Reshaping a nanobody against a bacterial VapC toxin

The starting design was a 125-residue nanobody with no settled way of sitting on its target, a bacterial VapC family toxin from a type II toxin-antitoxin system. All the structures and binding outcomes here were computed, and none was measured.

The target sequence: MNLLLDTHTLLWFLADSTKLTTAAKSVIEDPANKRWLSPISLLEIAIKIRIDKLRVAEPFDALFPSSLLMNKIELIPILPRHIAPLTALPMYHRDPFDRLIAATAQADDFVLVSADSAFDRYGLARIW

The starting nanobody: QVQLVESGGGSVQAGGSLRLSCVASGDFSSIQVMGWFRQAPGKEREGVAALIIGEGKTYYADSVKGRFTVSLDNAKNTVYLQMNSLKPEDTALYYCAAQKKRPFPLIFEDSFDYWGQGTQVTVSA

Predicted complex (target, then binder):
């Protein structure tokens, strides 16, 4: 499977947080699966650090990309085909970051790994 | 498994000082980060300070920088929070937390595995 992690799933996975379900952790750790991340999640993290809503021990550029490489999580470029669905997607998410993640998963047929059940309303495959 | 017990809370007037202690028991060798969090009434719990064991690198919330100091006594498996120049805004329940060893220490509430029961700090005007 091609898995797209949302921002919270990435942070919980890297932290080995108990907020990550056994099902989500199992599919992320399965070597038969591929793990993908949108750069929009890195932008969201950087913004949250800047506005003091998230703290990280290491500088951003020491944490990324090293943590992604270590866990075999690949970045997807943000291409016009990933953005185009935003012109027609329903507004089930107010957050444009979440809508871009949904649009990316739709465009490239990713299976989302996310706690957010609102993604189901787009007809996307989601594991949690 | 690790258990954490905080002590040293109490009441103090603004401008005063307190020193919190957190004694860790159990498998301390499995721990990489010790942290202090606080929760004021009606507010979300927030990070105050953290220390990476071994490196000794420390982190502080902006609201406490220059006033609070986190330190570790390895011989006693005890982490301290020295709180100077206390303000009424520092009134909260203070928690000690510990994080298991990981390749990249992330310091946020959900990254901590073990929590103490909390100790009350009250700062009067």
């Amino acid at each position: 499977m091609n898995l797209l992690l949302d921002t919270h799933t990435l942070l919980w996975f890297l932290a080995d947080s108990t907020k990550l379900t056994t099902a989500a952790k199992s599919v992320i750790e399965d070597p038969a699966n591929k793990r993908w991340l949108s750069p929009i999640s890195l932008l969201e993290i950087a913004i949250k650090i800047r506005i003091d809503k998230l703290r990280v021990a290491e500088p951003f550029d020491a944490l990324f990309p090293s943590s992604l490489l270590m866990n075999k999580i690949e970045l997807i470029p943000i291409l016009p085909r990933h953005i185009a669905p935003l012109t027609a997607l329903p507004m089930y998410h107010r957050d444009p970051f979440d809508r871009l993640i949904a649009a990316t998963a739709q465009a490239d047929d990713f299976v989302l790994v996310s706690a957010d059940s609102a993604f189901d309303r787009y007809g996307l495959a989601r594991i949690w | 498994q690790v258990q954490l017990v905080e002590s040293g809370g109490g009441s103090v007037q603004a401008g005063g000082s307190l020193r919190l202690s957190c004694v860790a028991s159990g498998d301390f060798s499995s721990i990489q980060v010790m942290g202090w969090f606080r929760q004021a009434p009606g507010k979300e719990r927030e990070g105050v300070a953290a220390l990476i064991i071994g490196e000794g690198k420390t982190y502080y919330a902006d609201s406490v920088k220059g006033r609070f100091t986190v330190s570790l006594d390895n011989a006693k498996n005890t982490v301290y929070l020295q709180m100077n120049s206390l303000k009424p805004e520092d009134t909260a329940l203070y928690y000690c937390a510990a994080q298991k060893k990981r390749p990249f220490p992330l310091i946020f509430e959900d990254s901590f595995d073990y929590w103490g029961q909390g100790t009350q700090v009250t700062v009067s005007a």

Residues are numbered sequentially along each chain, with no antibody numbering scheme. Every swap was made in the nanobody, on whichever design was the current lead.

The first mutant combined Phe104 to Leu, Leu106 to Ile and Ile107 to Phe, all in the CDR3 loop. Its predicted affinity declined from the starting design. The swaps reshuffled hydrophobic shapes without adding any new chemistry. Neither design had a dependable placement, so there were no contacts to explain the drop.

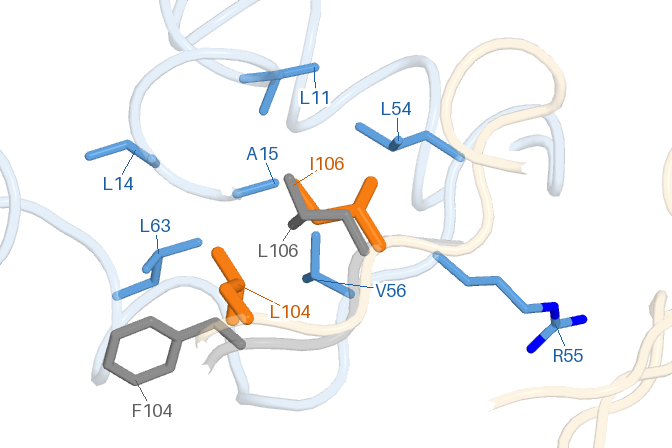
Leu106 to Ile and Phe104 to Leu near target Leu14, Val56 and Leu63, with old side chains in gray, new ones in orange and target residues in blue. Throughout, dashed lines are the polar contacts of just the one model drawn; the text counts only contacts that most of the models share.

Next came Tyr59 to Ser in CDR2, with Arg102 to Gln and Phe104 to Leu in CDR3. The way I read the prediction, this was a loss for binding. The mutant gave up two aromatic rings and a positive charge, but with its position on the toxin still uncertain, I could not tell which mattered.

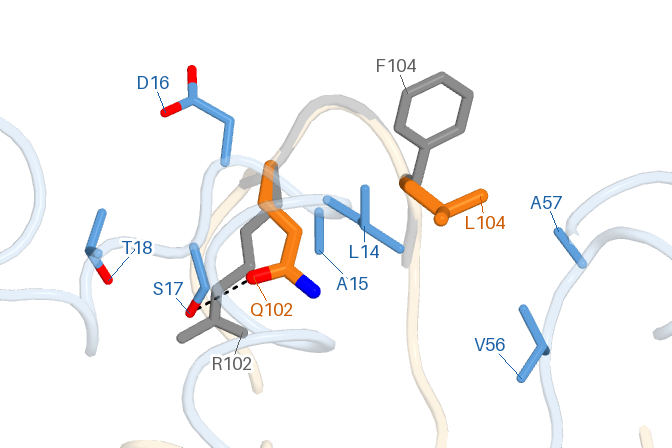
Phe104 to Leu and Arg102 to Gln, shown with target Leu14, Ala15, Asp16 and Ser17.

Another mutant made the CDR3 swaps Arg102 to Trp, Phe108 to Met and Ser111 to Asp. Checked in silico, it looked like a downgrade. The loop became more negative and traded one ring for a larger one elsewhere, yet again no reliable interface appeared.

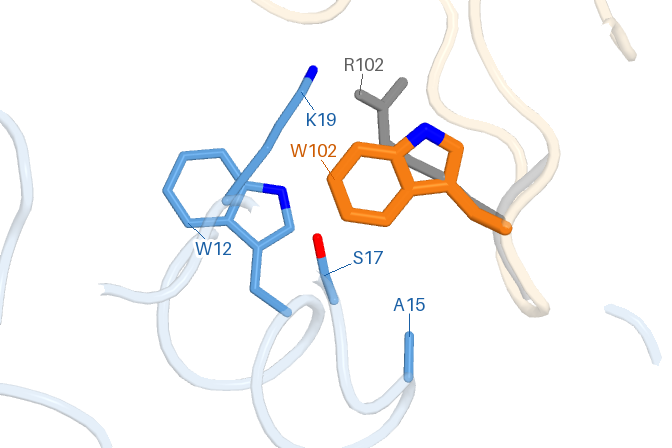
Arg102 to Trp, shown with target Trp12, Ala15, Ser17 and Lys19.

Then came Tyr59 to Met, Phe108 to Trp and Ser111 to Leu. Against the starting design, this mutant was predicted to bind more weakly. Extra hydrophobic bulk in CDR3 did not come with a settled position, and the cause of the loss stayed unclear.

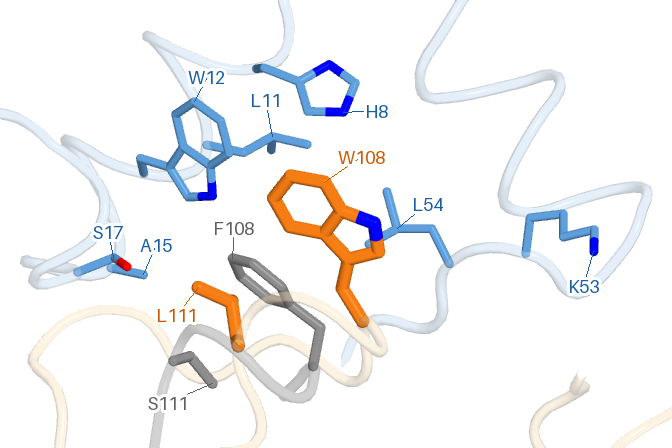
Phe108 to Trp and Ser111 to Leu, shown with target His8, Leu11, Trp12 and Leu54.

Phe104 to Tyr was tried alone. Predicted affinity improved, and this mutant became the current lead. The nanobody now had a well-defined placement, with Tyr104 resting against the target's helical residues Leu14, Leu63 and Ser67. Tyrosine keeps the ring of phenylalanine and adds only a hydroxyl, so it plausibly suited a patch where greasy leucines meet a polar rim.

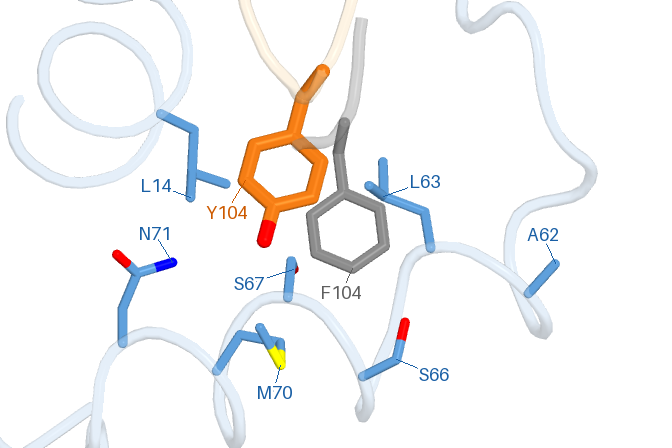
Phe104 to Tyr, shown with target Leu14, Leu63, Ser67 and Asn71.

The next swap was Ile107 to Asp. As I see it, the prediction made this a heavy loss for binding. Ile107 had leaned on target Arg55 and shared a backbone-to-backbone hydrogen bond with it, while the mutant could no longer be placed reliably. An acid beside an arginine sounds attractive, but this position probably needed nonpolar packing, and a partly buried carboxylate is costly to strip of water.

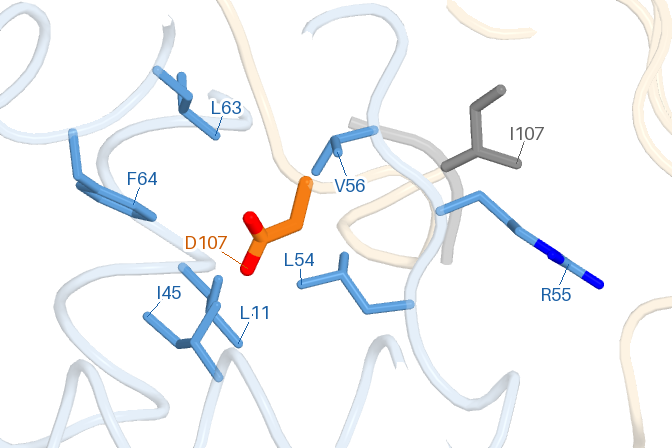
Ile107 to Asp, shown with target Leu54, Arg55 and Val56.

Ile52 to Gln in CDR2 was paired with Tyr104 to Leu. The computed result looked like a major downgrade. The nanobody's Ile52 had touched target Ala57, Tyr104 had covered the leucine patch, and the mutant had no clear docking position. Making the first contact polar or taking the ring and hydroxyl from the second could each have been responsible.

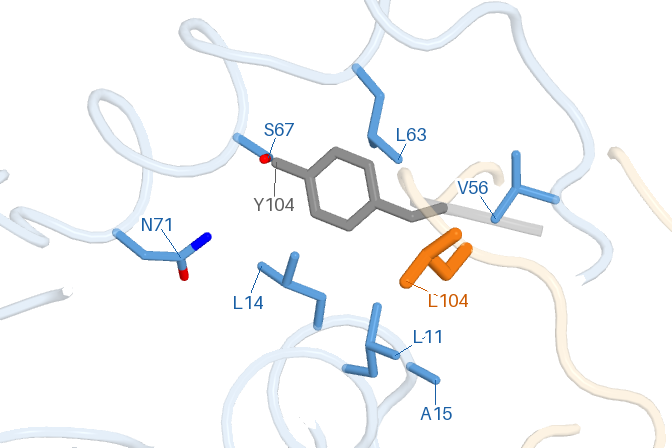
Tyr104 to Leu, shown with target Leu14, Leu63, Ser67 and Asn71.

A further mutant carried Tyr104 to Phe, Leu106 to Val and Asp110 to Asn. Compared with the current lead, it was expected to bind far more weakly, and its placement became uncertain. Leu106 had lain against target Leu14. Asp110 had hydrogen bonded to target Trp12, nestled against Trp12 and Lys19, and made a backbone hydrogen bond to Ser17. Undoing the helpful tyrosine swap was an obvious suspect, though shortening the leucine and neutralizing an acid near a lysine may have added to the damage.

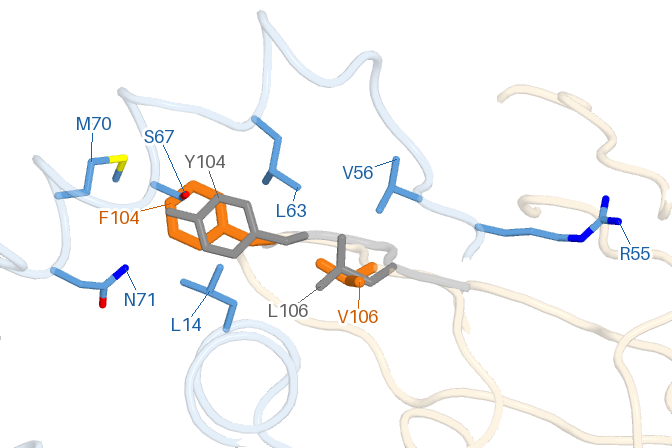
Tyr104 to Phe and Leu106 to Val, shown with target Leu14, Val56, Leu63 and Ser67.

Pro105 to Val, Leu106 to Arg and Asp110 to Ser followed. Predicted affinity fell steeply, and the defined interface dissolved. Pro105 had only grazed target Arg55 and Ala57, so it had little contact to lose. I suspected the charge introduced beside target Leu14, or a serine too short to do the aspartate's job, but the swaps were not separated.

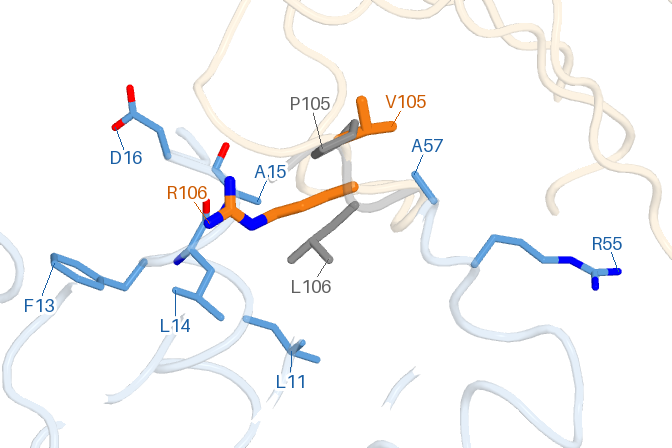
Leu106 to Arg and Pro105 to Val, shown with target Leu14, Ala15, Arg55 and Ala57.

Arg102 to Leu was then combined with Leu106 to Phe and Ile107 to Trp. My reading of the prediction was a large loss for binding. Arg102 had hydrogen bonded to the backbone of target Ala15 and lain along Ala15 and Asp16, and a leucine side chain cannot make that bond. The larger rings may also have crowded the interface, although the mutant's position was too uncertain to show it.

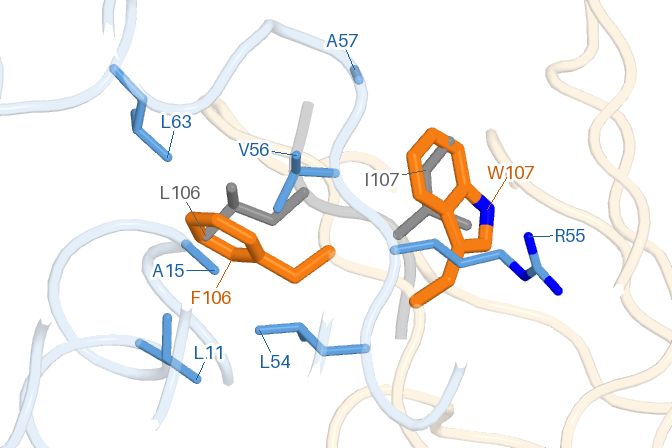
Leu106 to Phe and Ile107 to Trp, shown with target Leu11, Arg55, Val56 and Leu63.

The next mutant paired Lys101 to Pro with Pro105 to Ile. In silico it looked like a major upgrade, and it became the current lead. Where Pro105 had only brushed the toxin, Ile105 pressed against target Ala57 and formed a backbone-to-backbone hydrogen bond with it. Leu106 also picked up contact with target Ala15. Proline lacks a backbone NH, so replacing it may have let the loop pair with the target's main chain. Position 101 had no steady contact before or after, but its new proline could have stiffened the loop, so the credit belonged to the pair.

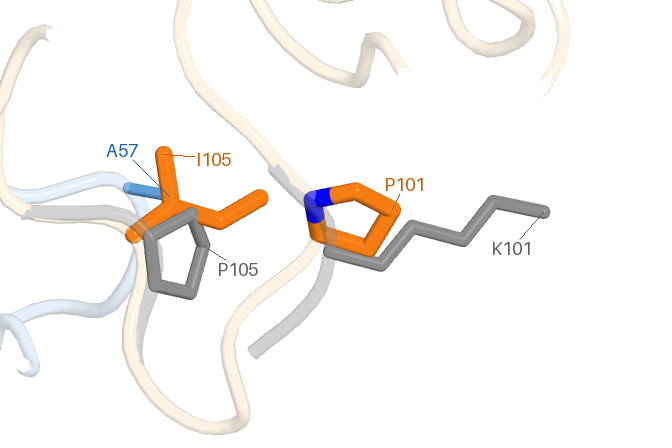
Pro105 to Ile and Lys101 to Pro, shown with target Ala57.

Ser29 to Asp in CDR1 came with Gly54 to Ser and Lys57 to Arg in CDR2. This mutant and the current lead were predicted to bind about equally, so the lead stayed. Nanobody positions 29 and 54 made no lasting contact in either design. Lys57 had just skimmed target Ala57, whereas the arginine lay against it and hydrogen bonded to its backbone. That extra bond brought no evident net benefit.

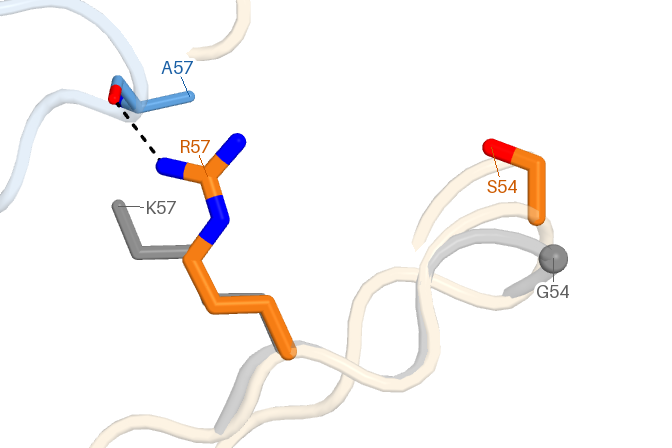
Lys57 to Arg and Gly54 to Ser, shown with target Ala57.

Gly54 to Ser was tried again, now with Pro103 to Gln and Ile107 to Phe. Predicted affinity improved, and this became the current lead. Phe107 kept the backbone hydrogen bond to target Arg55 and spread its packing from Arg55 onto Val56 and Ala57. Gln103 lightly touched target Met70, where the proline had made no steady contact, and Ser54 stayed out of the interface. The broader ring seemed the likeliest contributor, though it was not isolated and had earlier appeared in a weaker mutant lacking Tyr104.

Other contacts shifted too. The nanobody's Gly47 gained a backbone hydrogen bond to target Arg55 as Tyr60 lost one, Tyr59 moved its packing from Arg55 to Ala57, and Leu106 left target Leu14.

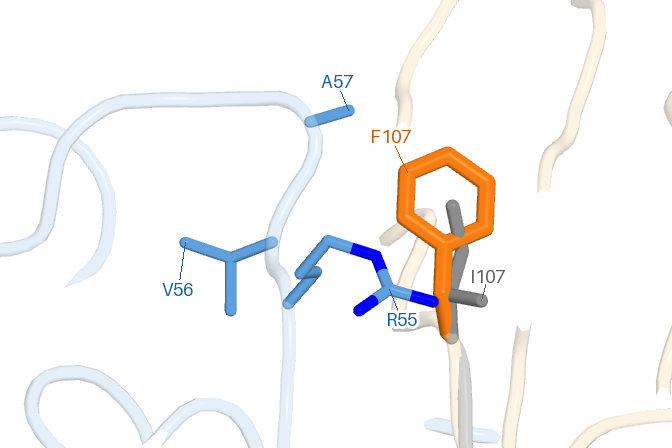
Ile107 to Phe, shown with target Arg55, Val56 and Ala57.

Arg102 to Leu and Leu106 to Phe were revisited as a pair. I read the prediction as a severe loss for binding. Leu106 had rested on target Val56, and Phe106 reached Leu11, Leu14, Ala15 and Leu63 as well. Leu102 touched target Ala15 and Ser17, but the arginine's hydrogen bonds to the Ala15 and Asp16 backbone were gone.

Elsewhere, Gly47 lost its bond to target Arg55, Tyr59 its packing on Ala57 and Asp62 its contact with Asp52. In exchange, Tyr60 bonded to target Arg55, Gln103 bonded to Ala15 and Phe108 touched His8. Wider hydrophobic contact apparently could not make up for the lost polar anchor, the rearrangement, or both.

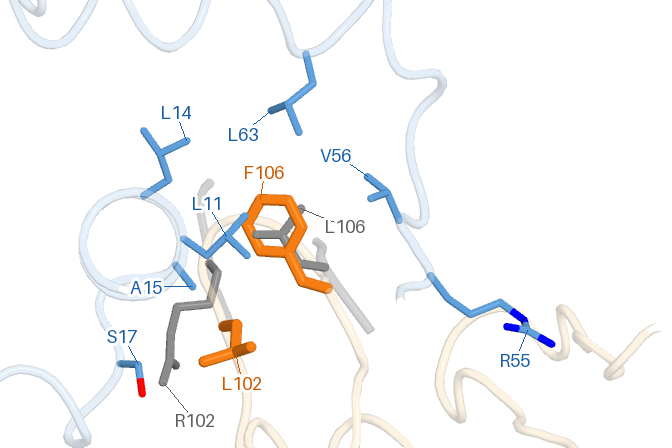
Leu106 to Phe and Arg102 to Leu, shown with target Leu11, Leu14, Ala15 and Val56.

Tyr59 to Arg was tested on its own. The computed comparison made it a downgrade. Both side chains hydrogen bonded to the backbone of target Ala57, but only tyrosine also packed against that residue. The flat ring probably supplied a fit that the flexible, charged arginine could not.

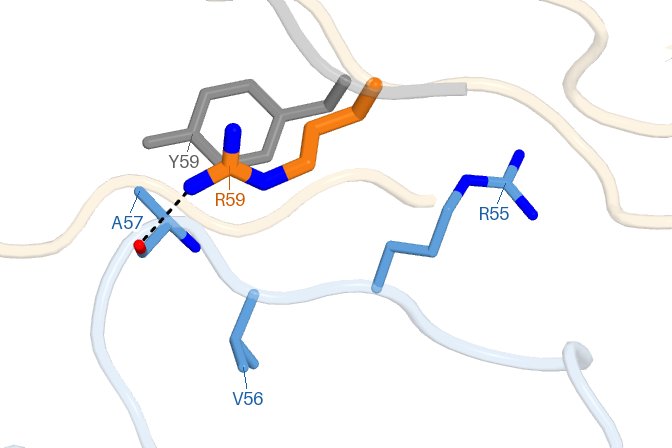
Tyr59 to Arg, shown with target Arg55, Val56 and Ala57.

The best design overall carried Gly54 to Ser, Lys101 to Pro, Pro103 to Gln, Phe104 to Tyr, Pro105 to Ile and Ile107 to Phe. It was predicted to bind far better than the start, with a confidently modelled interface.

Its sequence: QVQLVESGGGSVQAGGSLRLSCVASGDFSSIQVMGWFRQAPGKEREGVAALIISEGKTYYADSVKGRFTVSLDNAKNTVYLQMNSLKPEDTALYYCAAQKPRQYILFFEDSFDYWGQGTQVTVSA

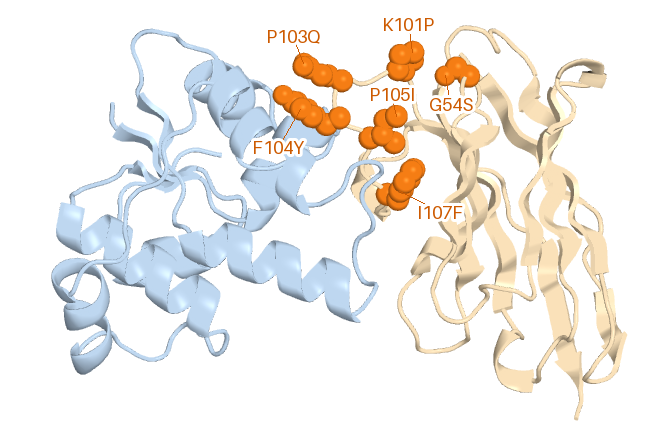
The final complex, with the target in pale blue, the nanobody in pale orange and side chains that differ from the start as orange spheres.

The predictions favored a binder whose CDR3 covers the toxin's hydrophobic helical surface while pairing with the backbone of its Arg55 to Ala57 loop. Position 104 preferred tyrosine, whose ring sat on target Leu14, Leu63 and Ser67 and which, in the final model, hydrogen bonded to Asn71. Ile105 and Phe107 combined nonpolar packing with main-chain bonds to target Ala57 and Arg55. Leucine served at 106 against target Val56, and Phe108 covered target Leu11, Trp12, Ala15 and Leu54.

Around that core, the favored designs kept polar anchors: Arg102 on the backbone of target Ala15 and Asp16, and Asp110 beside target Trp12, Ser17 and Lys19. Outside CDR3, Tyr59 offered both a ring and a hydrogen bond to target Ala57, while framework Gly47 and Asp62 made backbone hydrogen bonds to target Arg55 and Asp52, the latter despite the like charges.

The clearest things to avoid, by these predictions, were aspartate at 107, arginine at 59 and loss of the hydroxyl at 104. Replacing Arg102, Leu106 or Asp110 also fared poorly every time, though always alongside other swaps, and added contacts were no guarantee of better predicted binding.